# Side-chain preferences of a minibinder against Lingula unguis cofilin

The surface that the binder covers on cofilin from Lingula unguis centres on a helix bearing both nonpolar side chains and lysines. Around it lie the target's N-terminus, a neighbouring loop and a polar patch at the end of a strand. All structures and binding outcomes described here are computed predictions, not laboratory measurements.

Target sequence: MSSGVKVLEECLTAYNDIKKNKKYVYVIFKIVDHNGKALSAISVDRTSCSTGQKDQDEQGKAYQEFLDYLRDTEEKRECCYALFDYGYTQENSTWKNSVIFFSWNPENAIIKQKMLYTASVKDFVAKLEGIGKTIQANSMDDVAESTVKAKCLKSSRAT

Starting 85-residue binder: QMIELTEEQIDKVFDKIEKNEKLKILFAKFEGLLDPEIIKAIGEAYKENLNQFTLKSVSELFYEFVEEAKKVYGEDFTIDDLLNQ

Co-folded model of the target and the binder:
């Protein structure tokens, strides 16, 4: 399934920057006008001010910043995509980072946006090779840190 | 004034618009997009992701589209024209 929405090279650069280089904690993407064609490309909308998280407290602050951005988009009735480099302590007491992809479709979002973002997400995620986890989210409860952490722990269960 | 469409009726509207070149172009313009084939991608996304949409919100979109279509087809154009064949 393809909407014909293009993934701009800057999106793949941002993915590499967050995954490989730890340059950002999170990145926000939006579908925008490109080359005179309305809503034709996924572009980097925002990158985090903070770089790589070092501990739980720094991550908690960065995650709250991320949630504040998602709440702002909800207030505007807009969708977005996001990456967050989420770190957590595994059951065996080791620390792990997992780059999580979010498809953010707030319940109140403009139906035209919901349709376009839903139609474009599969092709976008397919270009993010090695992505650890994808989360489809419609409410702030879906993106609450405790919810996301629980999903990470389930997928990395120790024996 | 708006009667909420059923899932089957919404499917019929997507199919009708996708199969009619004039409606495809009009719908793309209504969405603010240039590519007439966007309706096909949207229809597939709807069918694969029903939990992301409500019948009310999709119905409202199509009734808004009908109002735009009246400007081209005349005031006699209604949602029923999208539900037939």
């Amino acid at each position: 399934m393809s909407s014909g929405v293009k993934v701009l090279e800057e999106c793949l650069t941002a993915y590499n920057d967050i995954k490989k280089n730890k340059k950002y904690v999170y990145v926000i993407f939006k579908i925008v006008d490109h080359n005179g064609k309305a809503l034709s490309a996924i572009s980097v909308d925002r990158t985090s001010c903070s770089t790589g998280q070092k501990d739980q407290d720094e991550q908690g602050k960065a995650y709250q910043e991320f949630l504040d951005y998602l709440r702002d988009t909800e207030e505007k009735r807009e969708c977005c995509y996001a990456l967050f480099d989420y770190g957590y302590t595994q059951e065996n007491s080791t620390w792990k980072n997992s780059v999580i992809f979010f498809s953010w479709n707030p319940e109140n979002a403009i139906i035209k946006q919901k349709m376009l973002y839903t139609a474009s997400v599969k092709d976008f995620v397919a270009k993010l090779e090695g992505i650890g986890k994808t989360i489809q989210a419609n409410s702030m409860d879906d993106v609450a840190e405790s919810t996301v952490k629980a999903k990470c722990l389930k997928s990395s269960r120790a024996t | 004034q708006m009667i909420e469409l059923t899932e089957e009726q919404i499917d019929k509207v997507f199919d009708k618009i996708e199969k009619n070149e004039k409606l495809k172009i009009l719908f793309a313009k209504f969405e603010g997009l240039l590519d007439p084939e966007i309706i096909k991608a949207i229809g597939e996304a709807y069918k694969e992701n029903l939990n992301q949409f409500t019948l009310k919100s999709v119905s409202e979109l199509f009734y808004e589209f009908v109002e735009e279509a009246k400007k081209v087809y005349g005031e006699d154009f209604t949602i029923d024209d999208l539900l037939n064949q």

In the starting model, binder Ile42, Phe53, Val58 and Leu61 gather around Met115 of the target helix. Each mutant of the binder is compared with the reference, meaning the best design so far, and its mutations are carried forward only if it becomes the new reference.

## The central helix and its flanks

E31M replaces binder Glu31, which rests against target Lys112. The predicted outcome is a large gain in binding, and this mutant becomes the reference. Met31 still meets Lys112 and also reaches target Met115. The site probably suits a flexible nonpolar chain better than a carboxylate, which is costly to shield from water even beside a lysine.

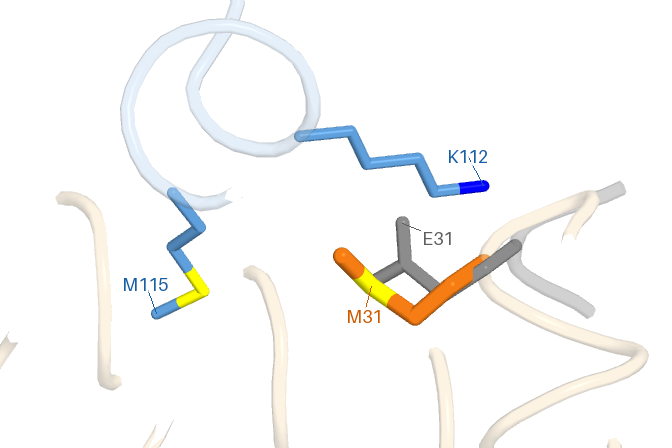
E31M is shown with the old side chain in gray, the new one in orange, and target Lys112 and Met115 in blue. Throughout, dashed lines are the polar contacts of just the one model drawn; the text goes by what most predictions agree on, which may be fewer bonds.

Q9E and A41I alter binder Gln9, which has no stable target contact, and Ala41, which touches target Ser3. This mutant is predicted to be about as effective a binder as the reference, which stays. Glu9 remains off the interface, while Ile41 meets target Ala119 and binder Lys40 leaves target Met1, perhaps an even exchange.

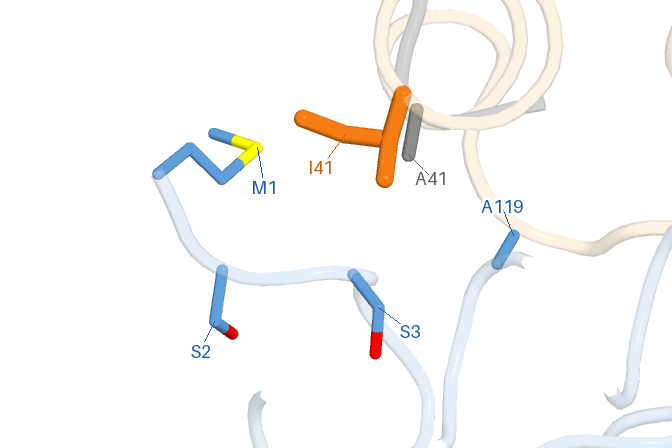
A41I is shown with target Met1, Ser2, Ser3 and Ala119.

M31W and G32W place tryptophans at binder Met31, which contacts target Lys112 and Met115, and Gly32, which grazes target Ala38 and Leu39. The mutant's modelled binding underperforms the reference. Trp31 keeps both partners and Trp32 leans on Ala38, so the contacts do not explain the loss. Ring bulk or lost glycine flexibility may contribute.

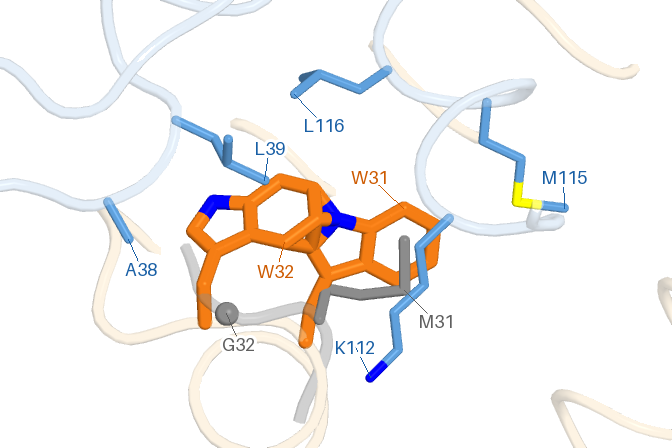
M31W and G32W are shown with target Ala38, Leu39, Lys112 and Met115.

E44V and A45K change binder Glu44, next to target Met1, and Ala45, which sits against target Thr118 and Ala119. The computed outcome is a large loss of binding, and the binder can no longer be placed reliably. Lysine may not fit where alanine approaches the helix, although the two mutations are not separated.

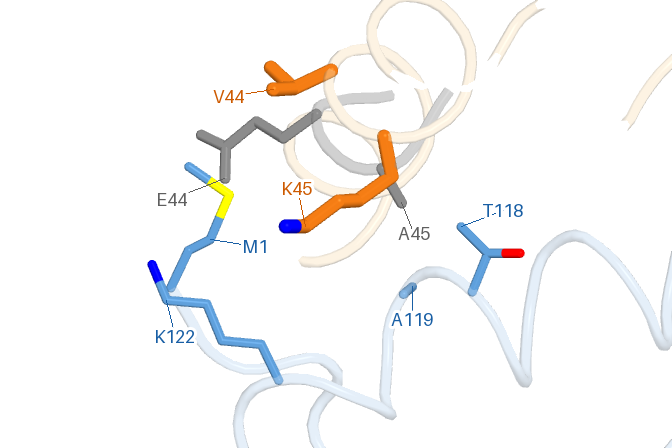
E44V and A45K are shown with target Met1, Thr118, Ala119 and Lys122.

## The target's N-terminus

I38A shortens binder Ile38, which lies against target Ser3. The mutant is expected to bind about as well as the reference and is not retained. Ala38 still touches Ser3, and binder Ala41 picks up target Met1 and Ser2, suggesting that the bulk of isoleucine is dispensable.

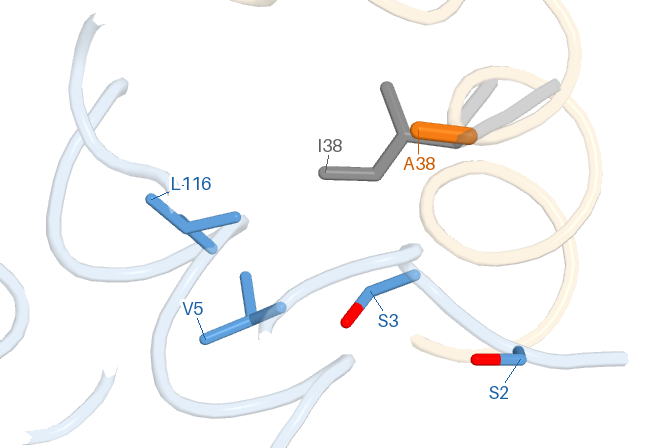
I38A is shown with target Ser2, Ser3, Val5 and Leu116.

I38K, E44M and V58W replace binder residues that touch target Ser3, Met1 and Met115, respectively. Predicted binding falls far below that of the reference, with no dependable bound arrangement. Tryptophan could crowd the cluster around Met115, or lysine could fit poorly at position 38, but neither effect is isolated.

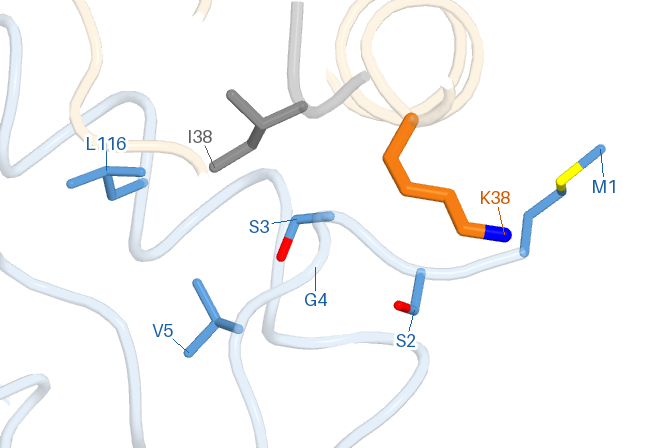
I38K is shown with target Met1 through Val5 and Leu116.

I38Y puts an aromatic ring in place of the binder isoleucine beside target Ser3. The predicted outcome is a large loss of binding, and the geometry of the complex becomes uncertain. Since alanine is tolerated here, the likely problem is too little room for tyrosine.

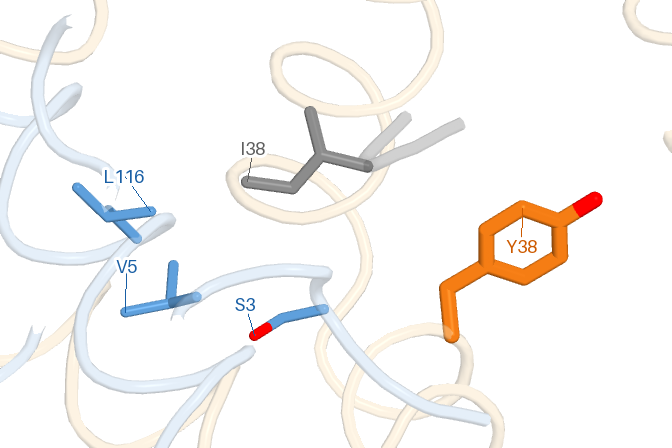
I38Y is overlaid on the reference pose with target Ser3, Val5 and Leu116.

## The polar patch and other interface edges

L34E and Q52M change binder Leu34, which contacts target Lys37, and Gln52, which hydrogen-bonds to target Gln136 and Asn138 and has a backbone hydrogen bond with target Lys114. The mutant is modelled as a comparable binder, leaving the reference unchanged. Glu34 only brushes Lys37, and binder Met31 loses target Met115. Met52 keeps the backbone bond and lies along target Asn105, Gln136 and Asn138, so its packing may compensate for the missing hydrogen bonds.

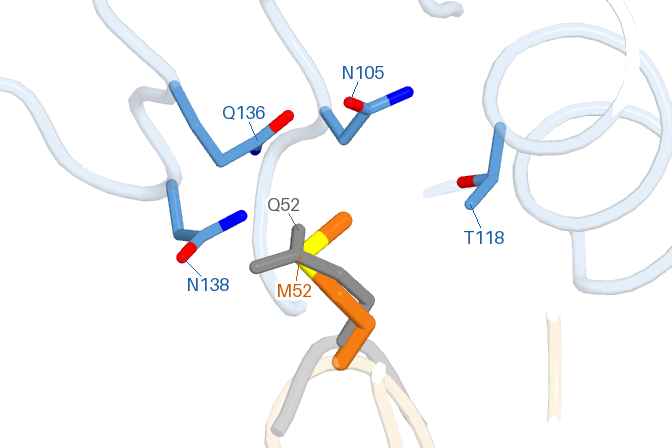
Q52M is shown with target Asn105, Thr118, Gln136 and Asn138.

Q52F removes the same binder amide from target Gln136 and Asn138. In predicted binding, this mutant underperforms the reference. Phe52 touches both residues without hydrogen-bonding to them and preserves the backbone bond to target Lys114. A rigid ring may adapt to this polar patch less readily than glutamine or methionine.

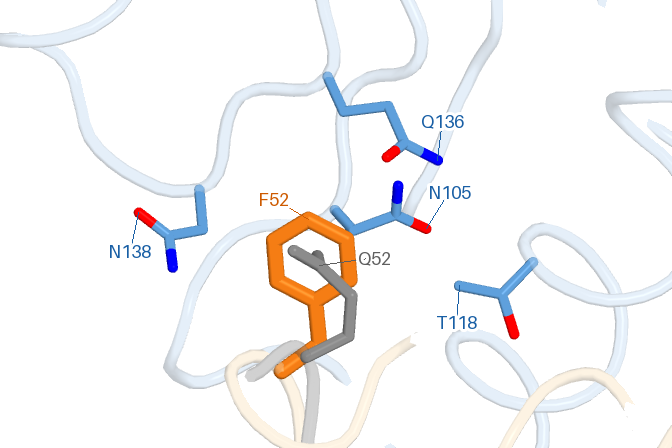
Q52F is shown with target Asn105, Thr118, Gln136 and Asn138.

M31E, L34W and I42L alter binder Met31, on target Lys112 and Met115; Leu34, on target Lys37; and Ile42, also on Met115. The computed outcome is a large loss of binding, without a trustworthy model of the contacts. Restoring Glu31 reverses an earlier gain and plausibly contributes, while the effects of the other mutations remain unresolved.

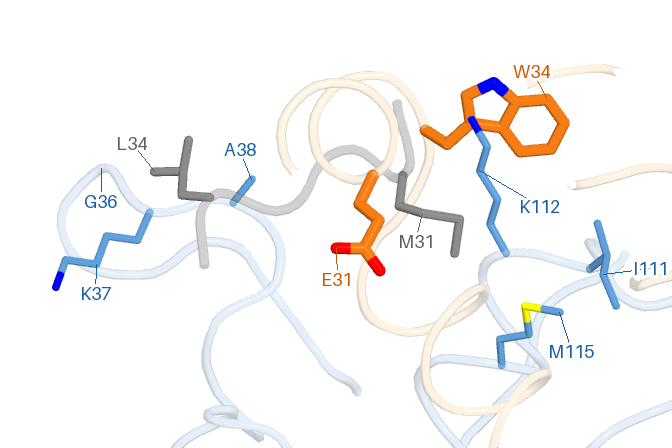
M31E and L34W are overlaid on the reference pose with target Lys37, Ala38, Lys112 and Met115.

G32W, A41I and Q52T change binder Gly32, at the fringe of target Ala38 and Leu39; Ala41, on target Ser3; and Gln52, bonded to the polar patch. The mutant is predicted to be a far weaker binder than the reference. Trp32 gains a backbone hydrogen bond with target Ser40, and Ile41 touches target Met1, Ser2, Ser3 and Ala119, while binder Lys40 loses Met1. Thr52 keeps only the backbone bond to target Lys114. Threonine may be too short to reach the patch, although G32W also occurs in an earlier unfavorable mutant.

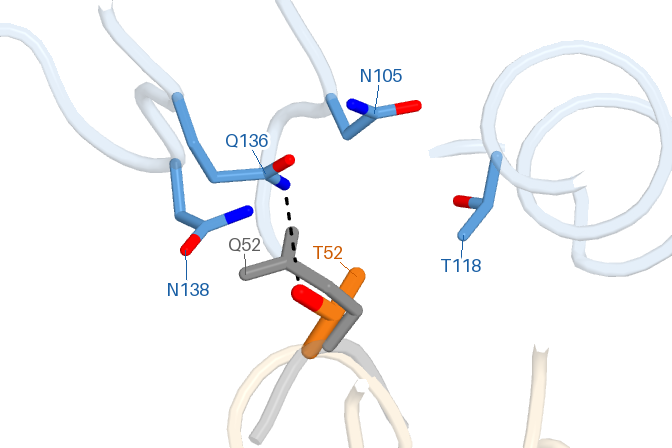
Q52T is shown with target Asn105, Thr118, Gln136 and Asn138.

E44L makes binder Glu44 nonpolar where it meets target Met1. The mutant's modelled binding parallels the reference, and the mutation is not kept. Leu44 makes the same contact, suggesting that the charge matters little here and that A45K is the likelier source of the loss seen with E44V and A45K.

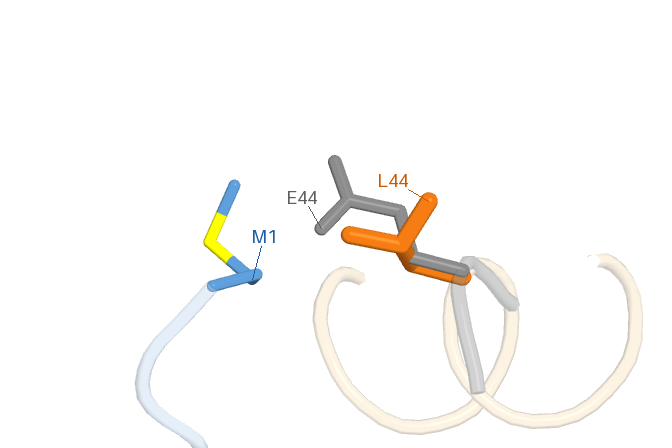
E44L is shown with target Met1.

Q52E converts the binder amide bonded to target Gln136 and Asn138 into a carboxylate of similar size. The predicted outcome is a large loss of binding. Glu52 holds no lasting target contact, not even the backbone bond to target Lys114. Elsewhere, binder Ile38 gains target Gly4 and binder Lys40 loses target Met1. The likely cause is chemical rather than steric, since the glutamate side chain cannot donate a hydrogen bond and is harder to strip of water.

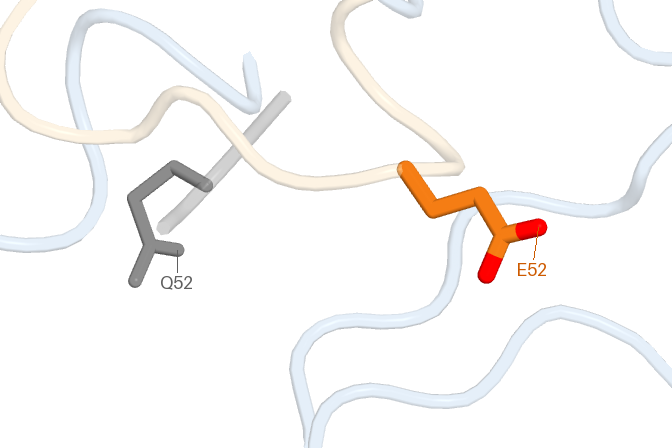
Q52E is shown with the old binder overlaid on the new pose and no target residue near enough to draw.

N49L and Q52S replace binder Asn49, which touches target Thr118, and Gln52 at the polar patch. This mutant is expected to be a much weaker binder than the reference, and its placement is uncertain. Serine, like threonine, may fall short of the patch, but a cost from Leu49 cannot be excluded.

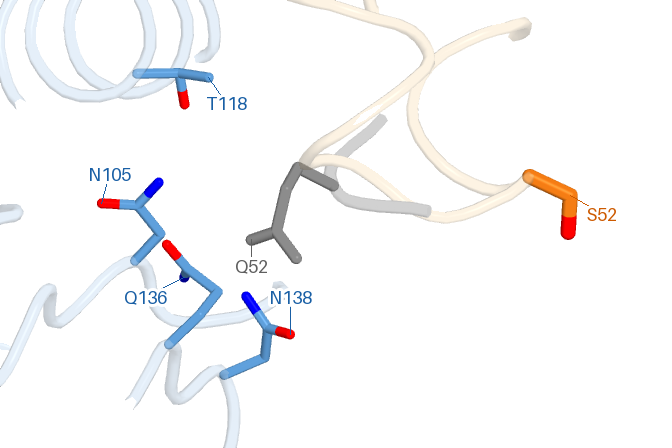
Q52S is overlaid on the reference pose with target Asn105, Thr118, Gln136 and Asn138.

## The target's Lys37 loop and the adjoining helix

N20D and L33W change binder Asn20, which lacks a consistent target contact, and Leu33, which rests on target Leu39 and Leu116. Predicted binding outperforms the reference, and both mutations are carried forward. Asp20 stays off the interface, Trp33 only skims Leu116, and binder Met31 loses target Met115. The contacts do not account for this gain, and neither mutation can be credited alone.

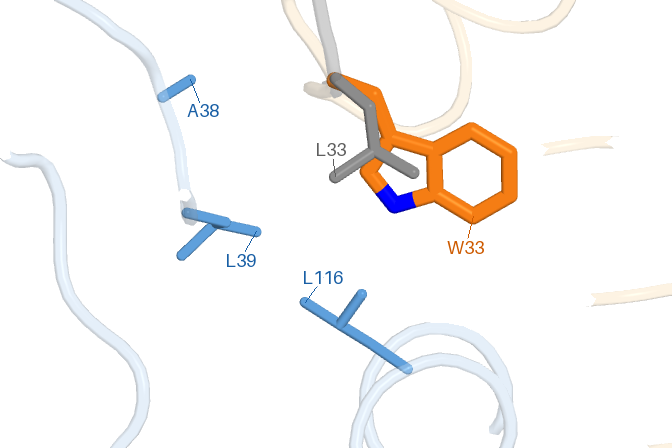
L33W is shown with target Ala38, Leu39 and Leu116.

L34E and A41L alter binder Leu34, on target Lys37, and Ala41, on target Ser3. The computed outcome is no real change in binding, so the reference stands. Both contacts persist, and Glu34 adds a backbone-to-backbone hydrogen bond with target Ala38. These positions appear permissive, and the extra bond brings no evident net benefit.

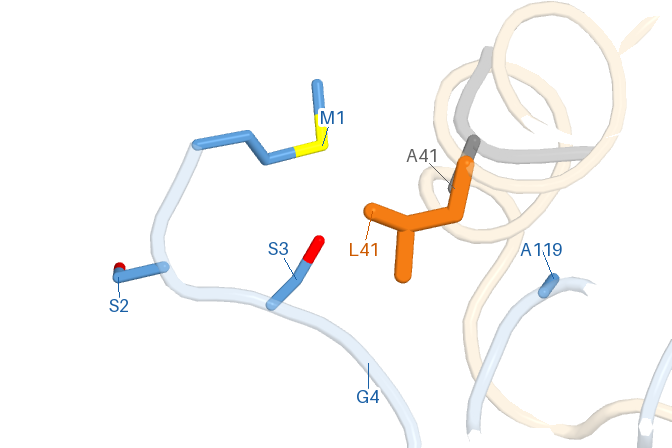
A41L is shown with target Met1 through Gly4 and Ala119.

W33V, L34A and S57E replace binder Trp33, in light contact with target Leu116; Leu34, against target Lys37; and Ser57, which just reaches target Ile111. The mutant is predicted to be a stronger binder and becomes the reference. Val33 settles against target Leu39 and Leu116, while Ala34 keeps Lys37 and forms a backbone-to-backbone hydrogen bond with target Ala38. Glu57 lies against Ile111 and makes a salt bridge with target Lys114. A closer loop fit and the charge pair may both help, but their shares are unknown.

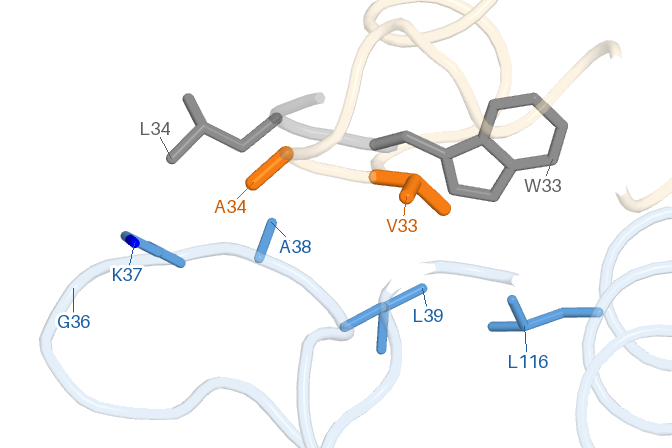
W33V and L34A are shown with target Gly36 through Leu39 and Leu116.

## The whole interface

The best design overall carries N20D, E31M, L33V, L34A and S57E relative to the start. It is predicted to bind far better than the starting binder, and its interface is modelled with confidence.

Final binder sequence: QMIELTEEQIDKVFDKIEKDEKLKILFAKFMGVADPEIIKAIGEAYKENLNQFTLKEVSELFYEFVEEAKKVYGEDFTIDDLLNQ

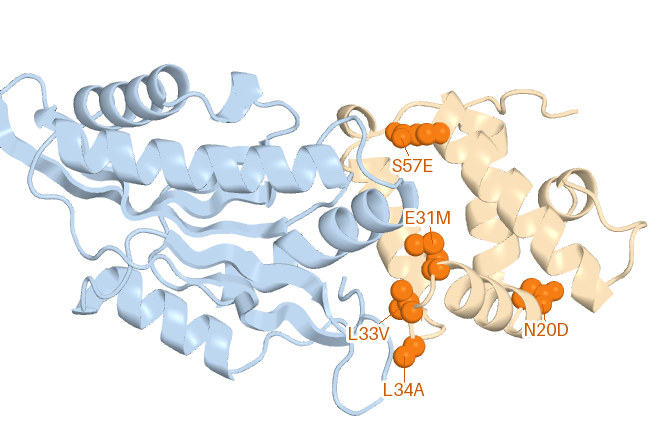
The final complex is shown with the target in pale blue, the binder in pale orange and the side chains that differ from the start as orange spheres.

The predictions favor a largely nonpolar face against the target helix. Binder Ile42, Phe53, Val58 and Leu61 surround target Met115, Phe30 holds target Lys112, and the small Ala45 fits against target Thr118 and Ala119, although none of these positions is mutated alone. The clearest single gain comes from methionine in place of glutamate at binder position 31.

At the edges, they favor glutamine at binder position 52 for hydrogen bonding to target Gln136 and Asn138, with methionine tolerated in one combination. Compact Val33 and Ala34, together with Glu57 opposite target Lys114, are favored as a set, while binder positions 41 and 44 appear to allow some variation.

The predictions argue directly against glutamate at binder positions 31 and 52, phenylalanine at 52 and tyrosine at 38. Short side chains at 52, lysine at 38 or 45, and tryptophan at 31, 32, 34 or 58 also warrant caution, though that evidence comes only from combined mutations.